The target is a BAG domain-containing protein from Glomeraceae: MKDDTATLSSLGIGPSSKVLLMGTKPDDKDLVQTTTGSPEEHALIERISQSIEKTRTNLIPQIESLETSASTFLSNQSTNDDIDKTKSKLIDTHHYIIENLMQTLLTLDDVVCPPEFETARKKRREAVQYTQGLIDRVDSVKDQLLHTSPTEVKN

The starting binder is a nanobody, numbered sequentially along its chain: QVQLVETGGGLVQAGGSLRLSCATSGFDFSLYRSGWYRQAPGKERELVASIFLSRFTSYADSVKGRFTISRDNAKNTISLEMNSLKPDDTAVYYCNIRKLFDPDDQNWGQGTQVTVSS

In silico complex, binder last:
């Protein structure tokens, strides 16, 4: 994958963008730089945007909840049985969130952006970078769980 | 050098079944999305099914419920089980392996003919 390493706001395009350059008969082939007037490219941008909005709406609260639960777990004392069961539940939650983020990546991969659709390609790269950032964020929680232990309850 | 070899095509009656197999060599499947495409005479090549990590599958609407894609990383094979075949499924079927988001890092097989007679 040829990555665009520039960090750009991937949330800047909304459904309210109204600059359209529809296909026409007169001299449109002279249009060199385009803000993307084709309905086909706008449809691809909308698919990318919808995938990211669904991911944000559904997964950000779950990521935040996981982060909070993991922090509480690592700060508190608990019994040995409670420690193992609670940790296993947090790891299961991490797995669930990662599976959904991987599905977002595959949905983005399904959006085929021809080279001439430069805006759609940029938006897809930004969406991929955003999604990978969420994966890294969620994996960081798992790493904390695996490399630290909560304080044991004293007998 | 990556090589993809399709087998399992042939002539079959409508309603019948075939299993296509794509053997690879020199390749680590764990980082690639695998798929089967088909091209009927005079038509564009179309995606039939794809699989990633042996579990994330996607299917064309026209084959959902009839076709099943699978990947066996130990045997380096990608399979397409085709059931309830229809004459409209007649095409050359191609195996494809592609790195996610990298259209330049992909490989195609030479294709295998599937013919479904009515």

The site is helical, with the target's nonpolar M102, L105, L106, L108 and V128 lying among acidic E99, D109 and D110 and basic R124. From the binder's CDR1, R33 forms salt bridges with D109 and D110. In CDR2, F52 and F56 cover the target's M102 and L106, while R55 pairs with E99. In CDR3, R98, L100 and F101 gather around the target's D109. Nothing here is measured, and every structure and change in binding is a model's prediction. Each variant is compared with the reference, the best design so far.

Does the R33H/R55Y/F56P variant hold on to the target more tightly? Seemingly not; its predicted grip loosens greatly, and it has no reliable placement. Histidine and tyrosine are poor substitutes for arginines that pair with the target's acids, and proline removes a ring from the nonpolar patch while constraining the backbone. Any of these could be responsible.

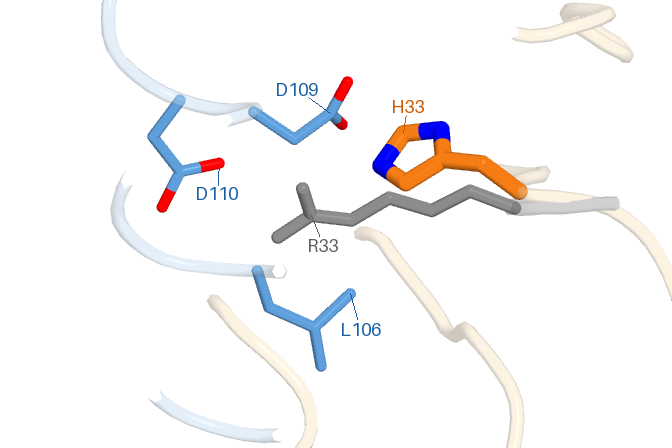
R33H is overlaid on the reference pose, with the old side chain gray, the new one orange and target L106, D109 and D110 blue. Here and below, any dashes link polar atoms that lie close in one sampled model; the text goes by what most predictions agree on, which may be fewer bonds.

Which direction does binding move with F52M/L100I/D102W? Sharply downward, in the prediction. Binder F52 and L100 both rest on target L106 in the reference, so reshaping them may spoil that fit. Tryptophan also adds bulk where binder D102 has no steady contact. With no dependable pose, the causes stay entangled.

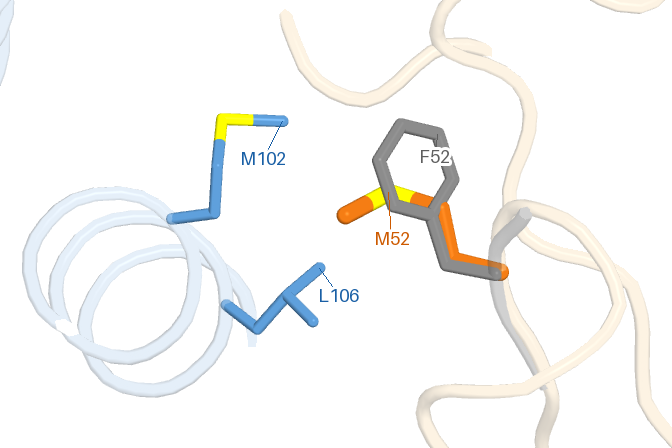
F52M is overlaid on the reference pose beside target M102 and L106.

What does R33W/L100A/F101M do to the strength of the complex? It is predicted to weaken it severely, leaving the new contacts uncertain. The binder gives up the charge facing target D109 and D110, most of the leucine against L106, and a ring touching L105, L108, D109, R124 and V128. Both charge pairing and packing probably suffer.

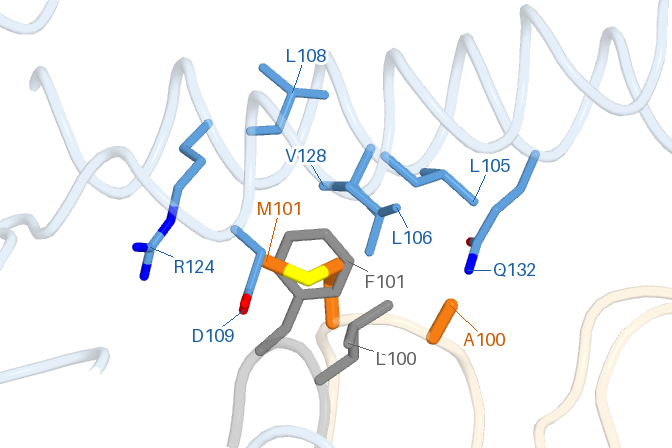
F101M and L100A are shown with target residues including L105, L106, D109 and V128.

F52M/L100Q: keep or toss, binding-wise? Toss; computed binding is far worse, and no convincing pose emerges. A flexible chain replaces the ring on target M102 and L106, and a polar amide replaces the leucine on L106 and D109. Poorer coverage of L106 is a plausible shared cost.

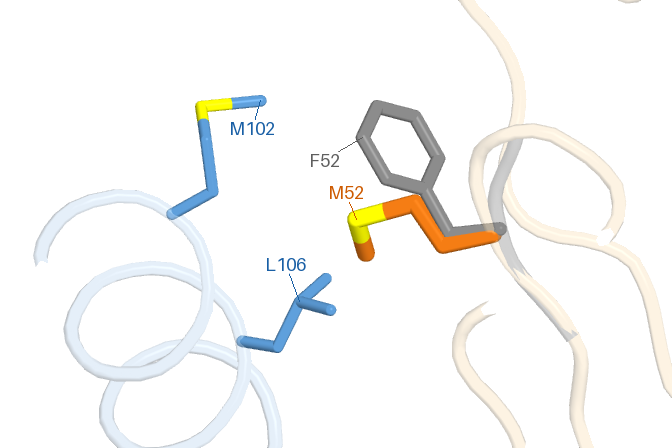
F52M is superimposed on the reference pose near target M102 and L106.

Does the L31R variant hold on to the target more tightly? Seemingly yes; predicted binding improves, and this becomes the reference. Neither leucine nor arginine at this CDR1 position touches the target steadily. The pose shifts, but direct contacts do not explain the gain.

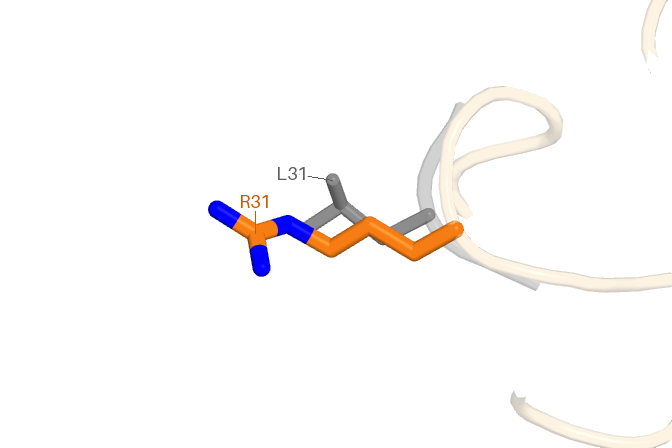
L31R is shown with no target residue close enough to draw.

Which direction does binding move with F52V/S58Y? Steeply downward, by the model, which cannot place the binder with confidence. Valine is nonpolar but may be too short to cover target M102 and L106 as F52 does. Binder S58 has no steady contact to lose, although a bulky tyrosine there could disturb CDR2.

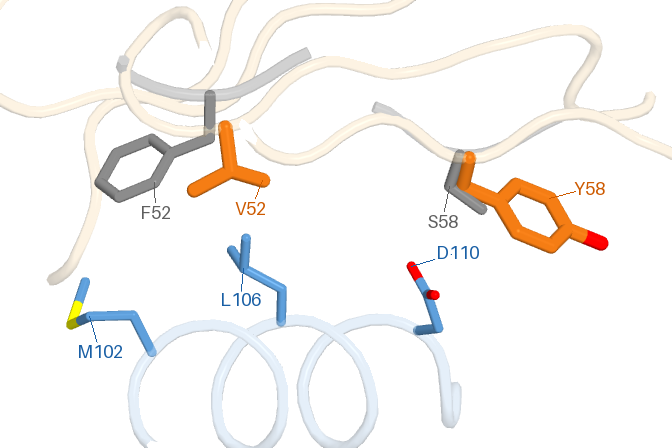
F52V and S58Y are laid onto the reference pose with target M102, L106 and D110.

What does S34M/R55G do to the strength of the complex? It greatly weakens the modelled complex and leaves the pose unresolved. Binder R55 lies against target E99 and forms a salt bridge, which glycine cannot do. Binder S34 makes no stable contact, but enlarging it might alter how CDR1 sits.

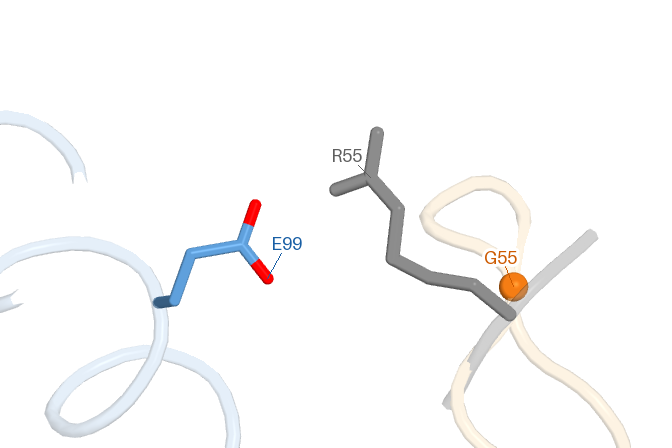
R55G is overlaid on the reference pose next to target E99.

F56M/L100N: keep or toss, binding-wise? Toss; binding is expected to worsen greatly. In the reference, binder F56 lies across target E99, M102 and L106, and L100 meets L106 and D109. The variant has no trustworthy pose, but losing a ring and turning a leucine polar could loosen the packing of both loops.

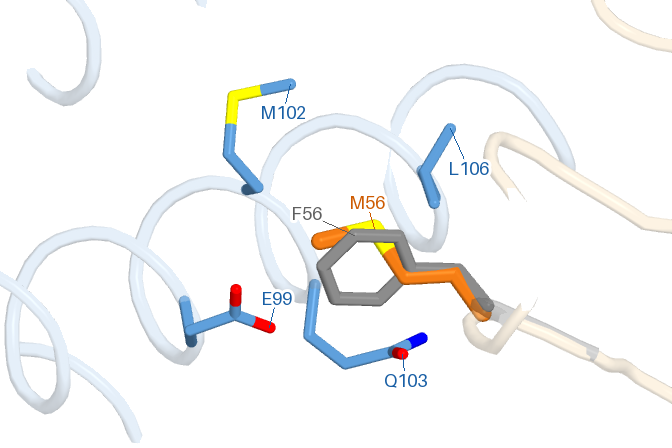
F56M is laid onto the reference pose among target E99, M102, Q103 and L106.

Does the R33T/F52L variant hold on more tightly? Seemingly not; its computed grip is far looser and its position unclear. Binder R33 pairs with target D109 and D110 and hydrogen-bonds to the backbone of L106, a job that short, neutral threonine is unlikely to do. Leucine may also fit M102 and L106 less well than the F52 ring.

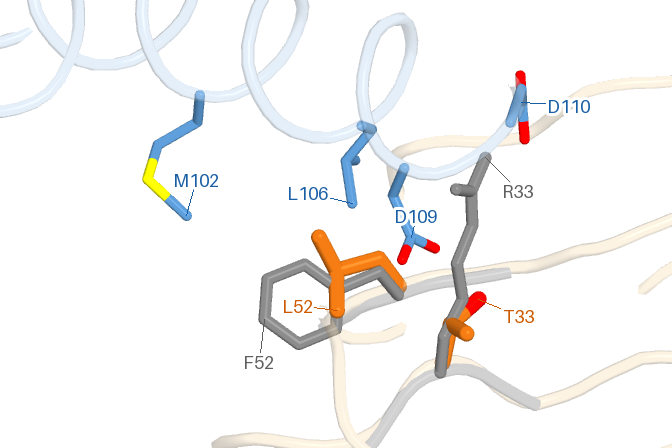
R33T and F52L are overlaid on the reference pose with target M102, L106, D109 and D110.

Which direction does binding move with F29Y/R55K? Upward, in the prediction, so both edits join L31R in the reference. Lysine retains the salt bridge to target E99, though not arginine's packing against it, suggesting that a positive charge is what this position needs. Binder residue 29 has no steady contact before or after. The pose shifts, and neither edit can be credited alone.

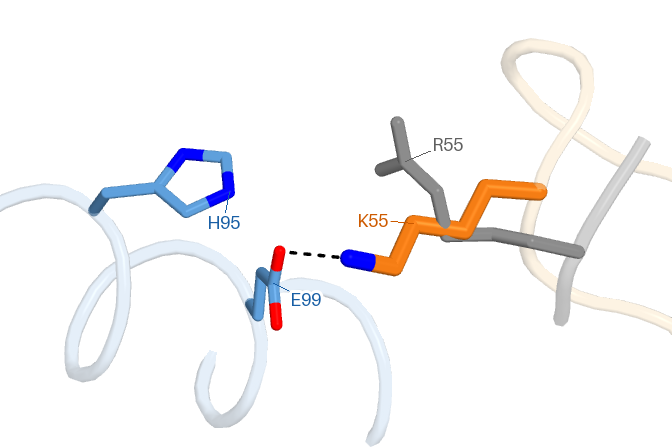
R55K is shown with target H95 and E99.

What does F56L do to the strength of the complex? It weakens it, according to the model. Leucine still touches target E99, M102 and L106, just as phenylalanine does, so no lost partner explains the drop. A broad, flat ring may simply cover this surface better than a branched chain.

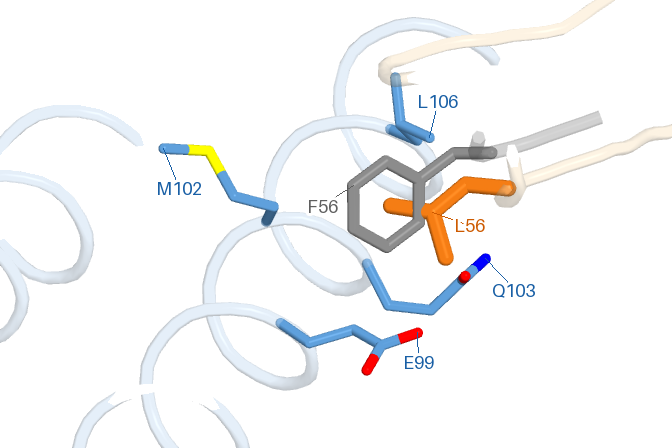
F56L is shown against target E99, M102, Q103 and L106.

F101M: keep or toss, binding-wise? Toss; predicted binding is much worse. Methionine preserves the backbone hydrogen bond to target D109 and the packing on L108, D109 and V128, but trades L105 for R124. Binder F56 also moves its contact from target E99 to Q103. In this reference, a flexible chain appears to seat CDR3 less well than the ring, with effects reaching CDR2.

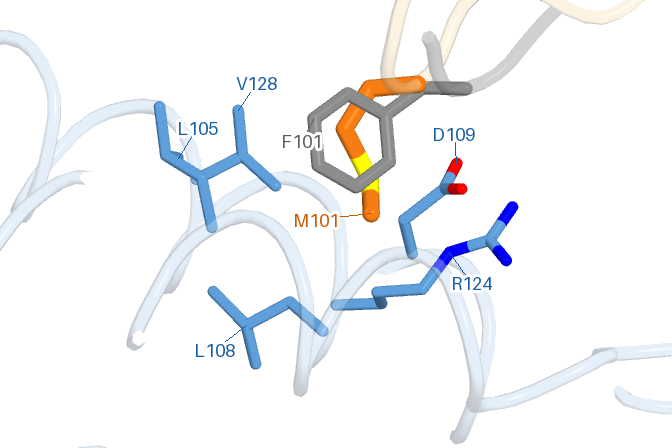
F101M is shown among target L105, L108, D109, R124 and V128.

Does the L53Y/F56W/P103Y variant hold on more tightly? Seemingly yes; modelled binding improves in a different pose, and all three edits enter the reference. Binder Y53 settles onto target M102, which leucine only grazes. W56 keeps the contacts with target E99, M102 and L106 and extends to Q103.

In CDR3, where P103 has no steady contact, Y103 packs against and hydrogen-bonds to target D109 and R124, bonding to the D109 backbone too. Aromatic rings bearing polar groups plausibly suit this mixed surface, though each edit's share is unknown.

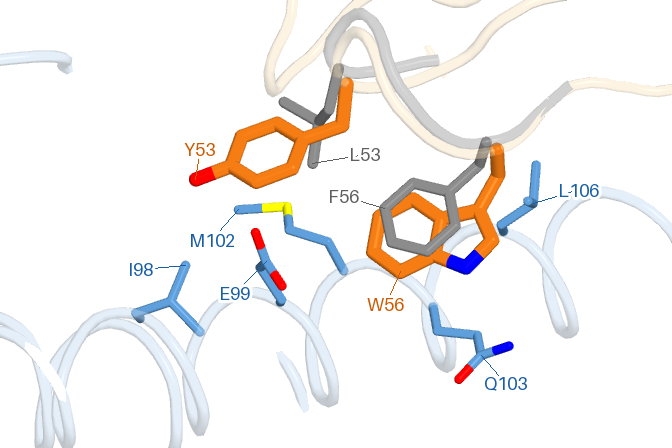
F56W and L53Y are shown near target I98, E99, M102, Q103 and L106, with the old binder laid onto the new pose.

Which direction does binding move with F52M/R98I/Q106L? Far downward, as computed, with no credible pose. Isoleucine cannot reproduce the salt bridge from binder R98 to target D109, and methionine removes the ring on target M102 and L106. Binder Q106 has no steady contact, making the other two edits likelier causes.

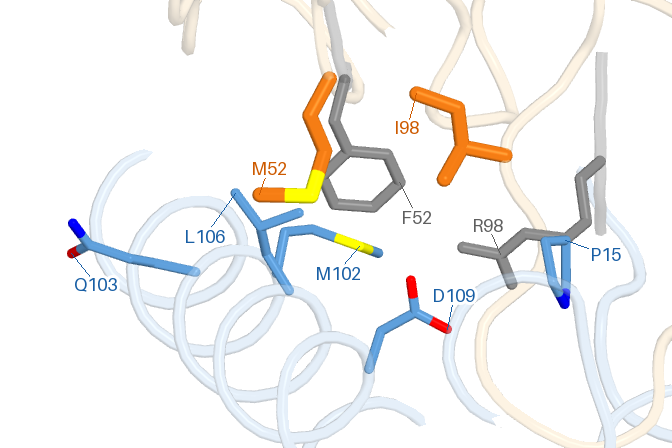
F52M and R98I are overlaid on the reference pose, with target residues including M102, L106 and D109.

What does W56F/F101G do to the strength of the complex? It is predicted to weaken it, so the reference stands. The smaller ring at binder position 56 loses target E99. Glycine gives up the packing on target L105, L108, D109 and V128, though its backbone hydrogen-bonds to D109 and R124. As the pose shifts, binder R31 bonds to target Q132 and F52 reaches L105, while binder S30 leaves M102 and Y103 loses its hydrogen bonds to D109.

The drop is milder than with F101M, but it starts from a different reference. The added aromatics or the rearranged contacts may cushion the loss of the ring.

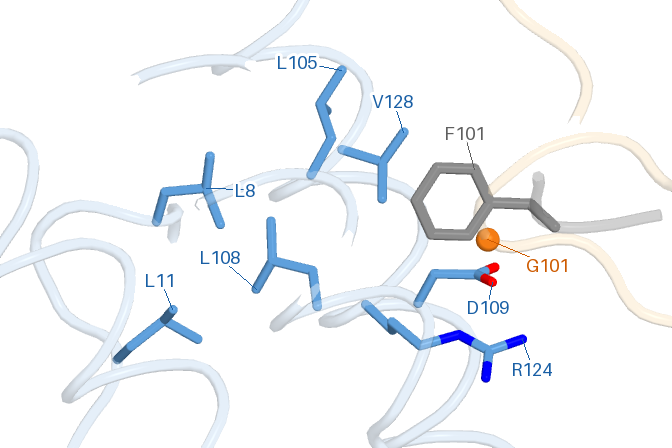
F101G is shown with target residues including L105, L108, D109, R124 and V128.

The best design overall carries F29Y/L31R/L53Y/R55K/F56W/P103Y and is predicted to bind far better than the start, with moderate confidence in its interface: QVQLVETGGGLVQAGGSLRLSCATSGFDYSRYRSGWYRQAPGKERELVASIFYSKWTSYADSVKGRFTISRDNAKNTISLEMNSLKPDDTAVYYCNIRKLFDYDDQNWGQGTQVTVSS

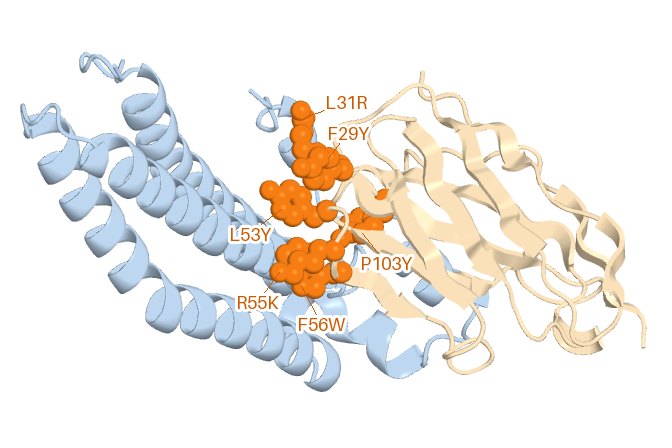
The whole final complex is shown with the target pale blue, the binder pale orange and the side chains that differ from the start as orange spheres.

The predictions favor a binder that covers this target's nonpolar patch with rings and meets its acids with positive charges. Binder F52, Y53 and W56 surround target M102, with F52 and W56 also covering L106. Binder L100 and F101 rest on target L105, and F101 extends to L108 and V128. For charge, binder K55 pairs with target E99, R33 with D109 and D110, and R98 with D109, while Y103 adds a hydrogen-bonding ring against D109 and R124. Binder Y29 and R31 are carried along without a clear contact role.

The predictions argue most directly against swapping the rings at binder positions 56 and 101 for nonaromatic chains, even nonpolar ones. They also disfavor replacing F52 or L100, or removing the positive charge at 33, 55 or 98, although that evidence comes only from combined edits.